# Tuning a minibinder against YajQ, one mutation at a time

A phenylalanine on a helix of the nucleotide-binding protein YajQ sits where side chains from two binder helices meet. YajQ is our target, and the binder is a 77-residue minibinder. All structures and effects here come from a structure prediction model rather than from measurement, so real binding may differ.

Target sequence: MPSFDIVSEVDLQEARNAVDNASREVESRFDFRNVEASFELNDASKTIKVLSESDFQVNQLLDILRAKLLKRGIEGSSLDVPENIVHSGKTWFVEAKLKQGIESATQKKIVKMIKDSKLKVQAQIQGDEIRVTGKSRDDLQAVMAMVRGGDLGQPFQFKNFRD

Starting binder: SILDTLKAMLRALMRILRYLRNKLNAAKGSGDERRARETRRQMAGVAAIFAQVAAVLQRLWNRESAAARGEPDPDLQ

Predicted structure:
Amino acid sequence: MPSFDIVSEVDLQEARNAVDNASREVESRFDFRNVEASFELNDASKTIKVLSESDFQVNQLLDILRAKLLKRGIEGSSLDVPENIVHSGKTWFVEAKLKQGIESATQKKIVKMIKDSKLKVQAQIQGDEIRVTGKSRDDLQAVMAMVRGGDLGQPFQFKNFRD
Amino acid sequence: SILDTLKAMLRALMRILRYLRNKLNAAKGSGDERRARETRRQMAGVAAIFAQVAAVLQRLWNRESAAARGEPDPDLQ
């Protein structure tokens, strides 16, 4: 029976390349001379710690990071940045999280969208992915179009196509 | 010097942004959504000016650094 998976994946090697490029730009910037500023990617937690000496400078670093991520094919919607910048001693920081996998709330939205569509398909949550199964290729394509056109707060890829 | 003047301007803009952040926090705490919206707009305007000044400073710094090494101006216009 035809099927495919809806996934949301972030390439961590490209994320690391983007972080390295962001660090190089900051090193060349005169307005960051004698200013503590850093990016730290943690592979295990999939977080990027962005630290500087003021909340404004942390936001400047985030703008640089987003631009470098985009150049590496990582959309801004893949990065979850907390609203509050933490002030600790003489430094300010945030820990931004790379959205690997479909968030639970977003999984529920997608399943509801598919159910409400009345398309003859089954949607099954499998961990951080969604498997969509149906007899009609047109119905499967309609699901993909619906997910692509939704404003769901993270990017999606469709893979593992089966007949 | 021009570089020192631009650095002083950036410091002054940072102080203004800190003041506006405090105003924004106060507006959010009191539930004054109109004032919060206005303060966010003011912050965006000041941040745009900061970016423009920083870009000019960067161009001048690159030019002076290249001149000090006897190299062509990397940002020649």
């Amino acid at each position: 029976m035809p099927s495919f998976d809806i996934v949301s994946e972030v390439d961590l090697q490209e994320a690391r390349n983007a972080v390295d490029n962001a660090s190089r730009e900051v090193e060349s910037r005169f307005d960051f001379r004698n200013v503590e500023a850093s990016f730290e990617l943690n592979d295990a937690s999939k977080t990027i710690k962005v630290l500087s000496e003021s909340d404004f400078q942390v936001n400047q670093l985030l703008d640089i990071l987003r631009a470098k991520l985009l150049k590496r094919g990582i959309e801004g919607s893949s990065l979850d940045v907390p609203e509050n910048i933490v002030h600790s001693g003489k430094t300010w920081f945030v820990e931004a999280k790379l959205k690997q996998g479909i968030e639970s709330a977003t999984q529920k939205k997608i399943v509801k969208m598919i159910k409400d569509s009345k398309l003859k398909v089954q949607a099954q949550i499998q961990g951080d992915e969604i498997r969509v199964t149906g007899k009609s290729r047109d119905d499967l394509q309609a699901v993909m179009a619906m997910v692509r056109g939704g404003d769901l707060g993270q990017p999606f890829q469709f893979k593992n196509f089966r007949d | 010097s021009i570089l020192d003047t631009l650095k002083a301007m950036l410091r002054a803009l940072m102080r203004i942004l800190r003041y506006l952040r405090n105003k924004l926090n106060a507006a959010k705490g009191s539930g004054d959504e109109r004032r919060a919206r206005e303060t966010r707009r003011q912050m965006a305007g000041v941040a745009a000016i900061f970016a423009q000044v920083a870009a000019v400073l960067q161009r001048l710094w690159n030019r002076e650094s290249a001149a000090a090494r006897g190299e062509p101006d990397p940002d020649l216009q």

That phenylalanine is the target's F56, surrounded by the binder's M14, L17 and F50. Another, target F30, lies against binder K7, L57 and W61. Binder R21 forms a salt bridge with target D55, and binder Q58 hydrogen-bonds to the target's backbone. Each design is compared with the template, the best version so far.

## F to L at position 50

With F to L at position 50, the binder is predicted to hold the target less firmly. The phenylalanine, on helix 2, rests against target F56. The leucine design has no reliable bound structure, so we can only infer that the aromatic ring is missed. The template keeps F50.

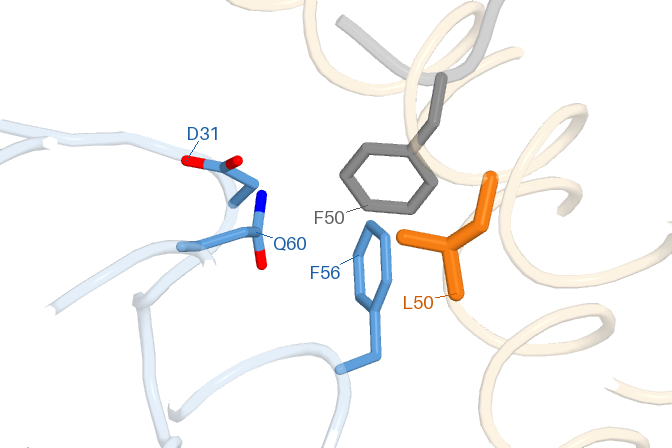
F to L at position 50, with the old side chain in gray, the new one in orange, and target D31, F56 and Q60 in blue. Here and below, any dashes link polar atoms that lie close in one sampled model; a bond that most other predictions lack is treated as absent in the text.

## L to F at position 57

Relative to the template, L to F at position 57 makes the predicted interaction weaker. The leucine, on helix 2, lies against target F30. A bulkier ring may crowd that spot, though this design's placement is too uncertain to tell. The mutation is dropped.

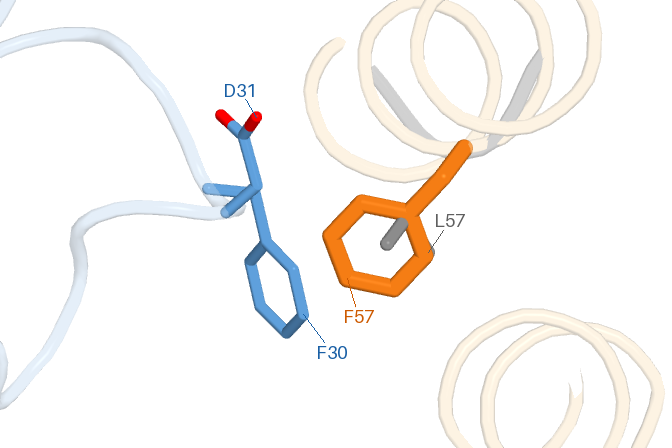
L to F at position 57, with the variant laid onto the earlier design's pose beside target F30 and D31.

## F to Y at position 50

For F to Y at position 50, the computed change in binding is an increase. Tyrosine keeps a ring against target F56 and adds a hydrogen bond to target D31. Its hydroxyl is the only chemical difference, making that bond the likely source of the gain. This design becomes the template.

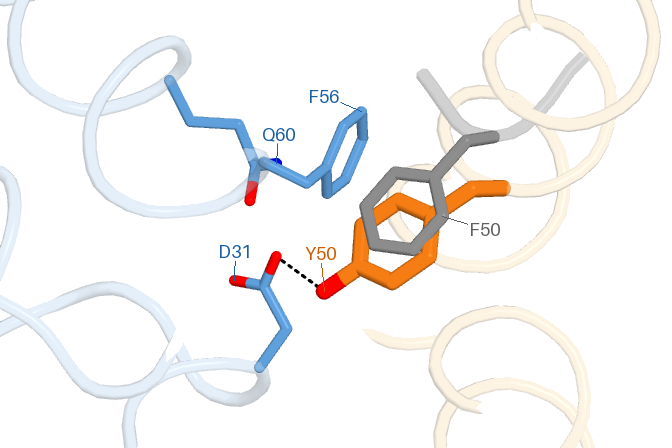
F to Y at position 50, with target D31, F56 and Q60.

## Q to F at position 58

If we mutate Q to F at position 58, the binder is expected to bind worse. From helix 2, glutamine hydrogen-bonds to the backbone of target S28 and F30. Phenylalanine leans on target E25, S28 and R29, but its ring cannot replace those bonds, which probably explains the loss.

Elsewhere, binder W61 shifts from target F30 to S28, while binder M14 and R21 lose touch with target Q57 and W92, respectively. Q58 stays.

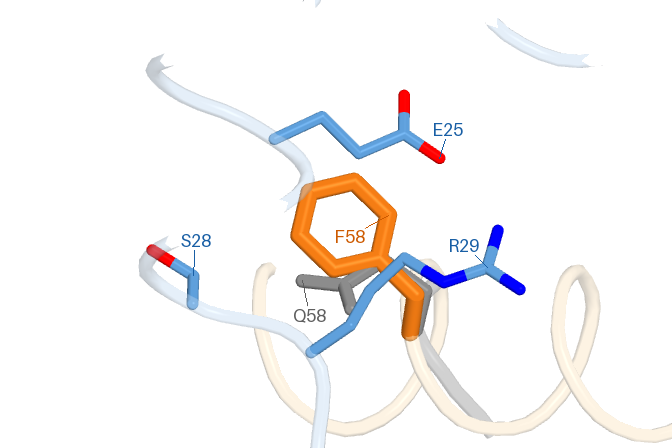
Q to F at position 58, with the old binder laid onto the new pose beside target E25, S28 and R29.

## A to K at position 54

With A to K at position 54, predicted affinity falls sharply. The alanine, on helix 2, just grazes target D31. Lysine might seem a natural partner for that aspartate, but no dependable bound arrangement emerges. There is plausibly too little room for a long, charged side chain. The template keeps A54.

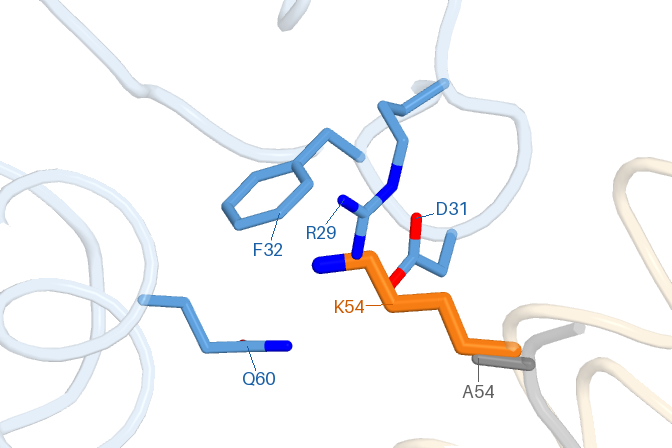
A to K at position 54, with the variant laid onto the earlier design's pose beside target R29, D31, F32 and Q60.

## L to G at position 57

With L to G at position 57, the binder is predicted to hold the target far more firmly. Glycine gives up most of leucine's contact with target F30. In exchange, L3 and L6 on binder helix 1 settle against that ring, and binder K7 gains a hydrogen bond to the backbone of target R33.

Glycine usually destabilizes a helix, but removing bulk here seems to let the target nestle against helix 1, which also fits phenylalanine's poor showing at this position. This design is the new template.

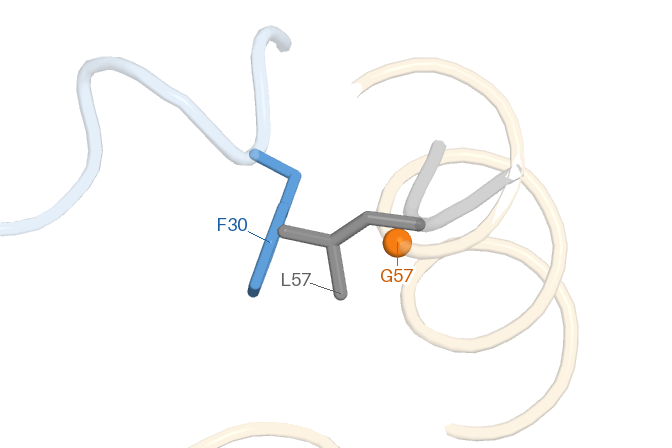
L to G at position 57, with target F30.

## L to D at position 76

Relative to the template, L to D at position 76 leaves the modelled interaction about as strong. Neither side chain makes lasting contact with the target from this loop near the binder's end, so the added charge presumably goes unnoticed. L76 stays.

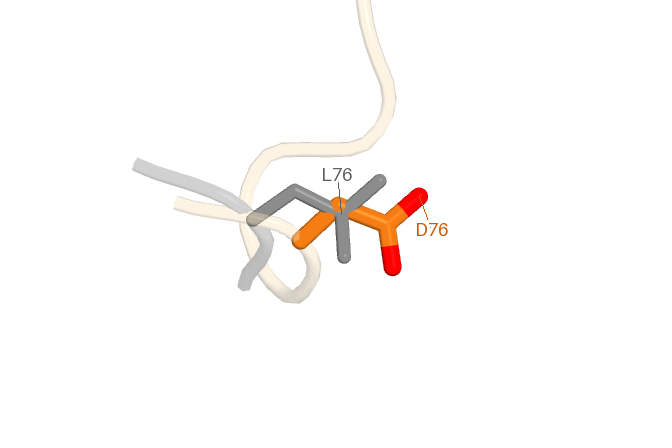
L to D at position 76, with no target residue near enough to draw.

## L to M at position 17

For L to M at position 17, computed binding shows essentially no change. Both side chains reach from helix 1 to target F56, and flexible methionine apparently supplies a comparable hydrophobic surface. The template keeps leucine.

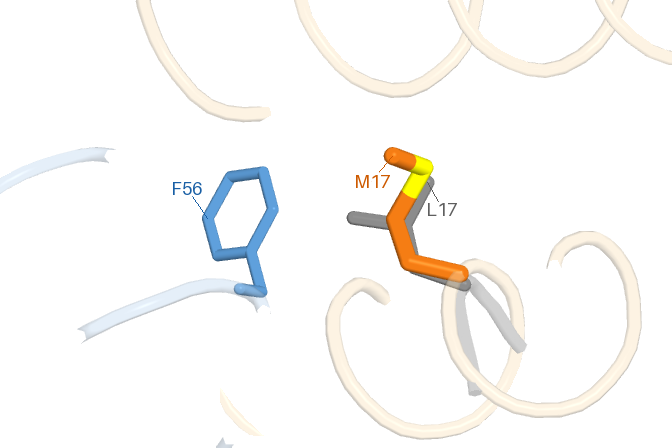
L to M at position 17, with target F56.

## Y to M at position 50

If we mutate Y to M at position 50, the binder is expected to bind worse. Tyrosine lies against target D31, F56 and Q60 and hydrogen-bonds to D31, while methionine retains only the contact with F56. Together with the earlier designs here, this suggests that both ring and hydroxyl matter. Y50 stays.

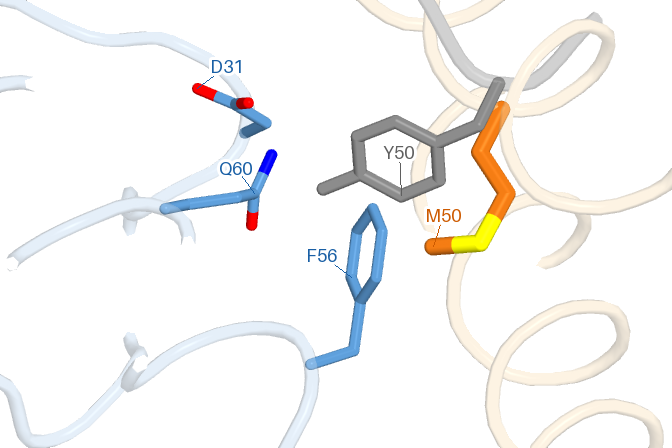
Y to M at position 50, with target D31, F56 and Q60.

## K to R at position 23

With K to R at position 23, predicted affinity stays about where it was. The mutation preserves a positive charge on helix 1, and neither residue consistently reaches the target. The template is unchanged.

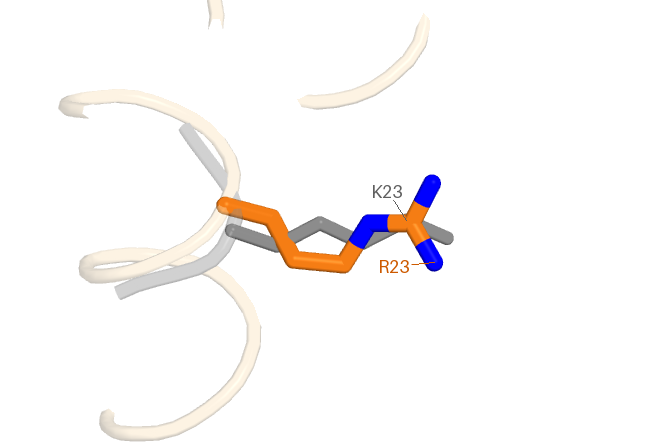
K to R at position 23, with no target residue close enough to show.

## A to I at position 47

With A to I at position 47, the binder is predicted to hold the target about as firmly. Alanine, on helix 2, only brushes target F56, whereas isoleucine sits against it. Fuller contact brings no clear benefit, and the contacts alone do not say why. A47 stays.

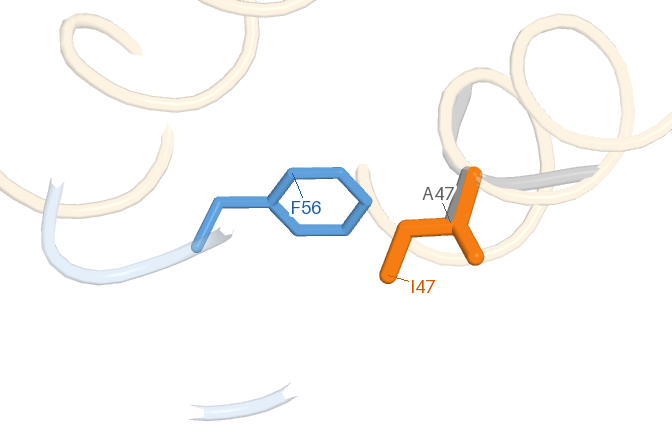
A to I at position 47, with target F56.

## L to I at position 3

Relative to the template, L to I at position 3 makes the predicted interaction weaker. Both isomers touch target F30, but binder K7 loses its hydrogen bond to the backbone of target R33. Isoleucine branches closer to the backbone, which may shift how the start of helix 1 sits. The mutation is dropped.

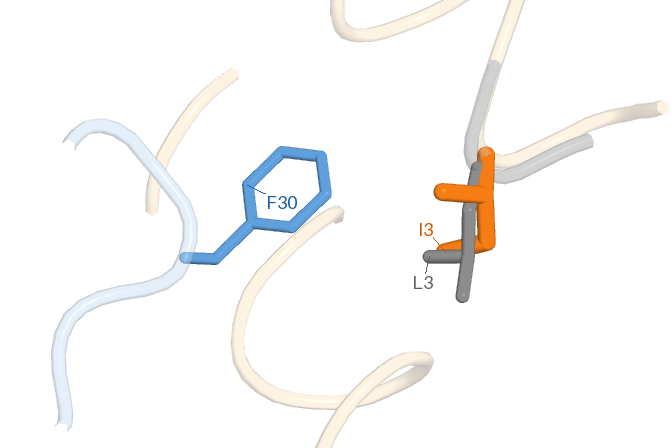
L to I at position 3, with target F30.

## M to L at position 14

For M to L at position 14, computed binding increases. Both residues reach from helix 1 to target F56 and Q57, so no new partner explains the gain. Leucine is less flexible and may fill this space at a smaller cost in lost motion. This design becomes the template.

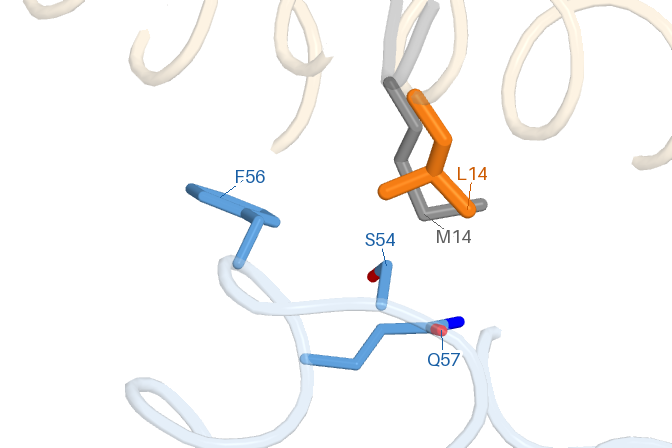
M to L at position 14, with target S54, F56 and Q57.

## L to F at position 14

If we mutate L to F at position 14, the binder is expected to bind far worse. Phenylalanine still meets target F56 but trades target Q57 for S54. Binder R21 no longer rests against target D55 and W92, and binder A47 loses its contact with target F56. The larger ring probably wedges this end of the interface apart. L14 stays.

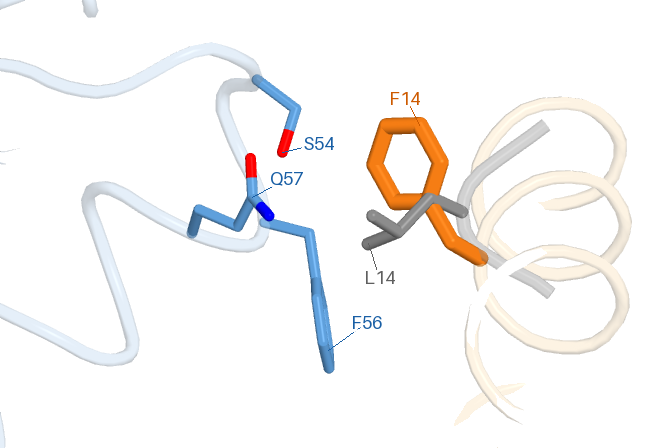
L to F at position 14, with target S54, F56 and Q57.

## L to E at position 14

With L to E at position 14, predicted affinity falls steeply. Glutamate touches target F56 and hydrogen-bonds to target S54, but loses leucine's contact with target Q57. The new bond likely cannot repay the cost of stripping water from a charge in a hydrophobic spot. The template keeps leucine.

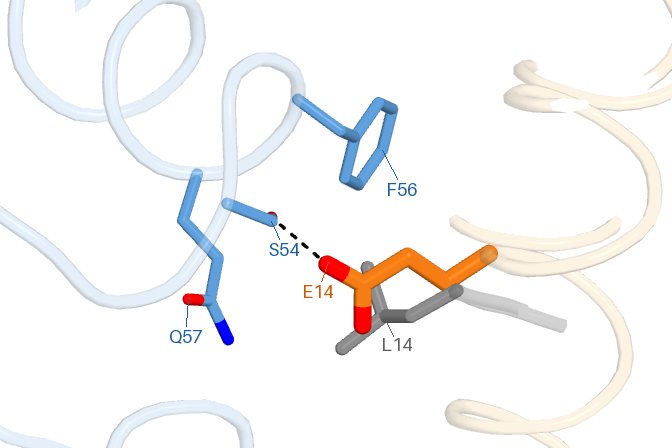
L to E at position 14, with target S54, F56 and Q57.

## K to E at position 7

With K to E at position 7, the binder is predicted to hold the target about as firmly. Lysine, on helix 1, lies along target F30 and R33 and hydrogen-bonds to the backbone of target D31 and R33. Glutamate instead forms a salt bridge with R33 and a hydrogen bond to target N34.

Binder D4 also pairs with target R33, and binder W61 picks up target R29. The new contacts seem to offset the lost ones, and K7 stays.

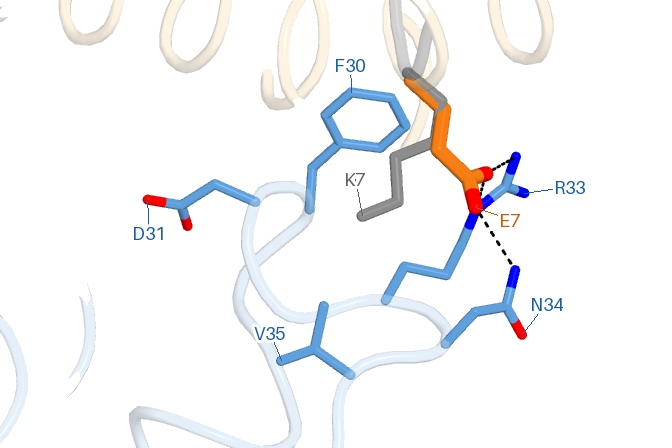
K to E at position 7, with target F30, D31, R33, N34 and V35.

## The best design

The best design combines M to L at position 14, F to Y at position 50 and L to G at position 57. It is predicted to bind far better than the starting binder, and its interface is modelled with confidence.

Final binder: SILDTLKAMLRALLRILRYLRNKLNAAKGSGDERRARETRRQMAGVAAIYAQVAAVGQRLWNRESAAARGEPDPDLQ

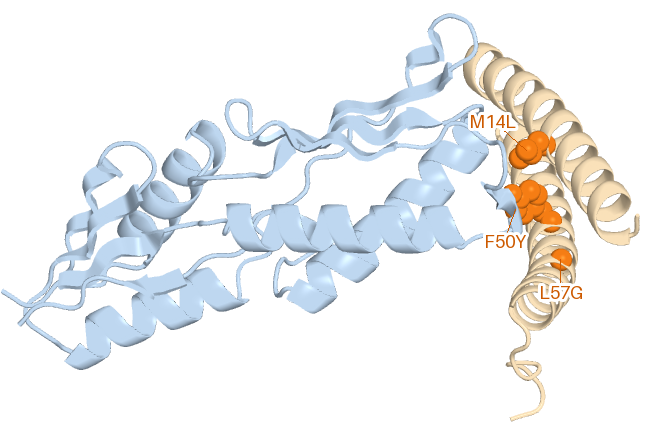
The whole final complex, with the target in pale blue, the binder in pale orange, and side chains that differ from the start as orange spheres.

## What YajQ wants from a binder

The predictions favor a close fit around the target's F56 and F30. At F56, that means leucine at binder position 14, leucine or methionine at 17, and tyrosine at 50, whose hydroxyl also reaches target D31. Binder R21 flanks this patch with a salt bridge to target D55, though no mutation tests it directly.

At target F30, they favor glycine at binder position 57, with binder L3, L6, L10 and W61 gathered around the ring. Glutamine at binder position 58 supplies hydrogen bonds to the target's backbone, while position 7 can engage target R33 with either lysine or glutamate.

On the binder, the predictions argue against bulk at 57, lysine at 54, phenylalanine or glutamate at 14, phenylalanine at 58, isoleucine at 3 and loss of the ring at 50. They suggest judging each side chain both by what it touches and by what it lets its neighbors reach.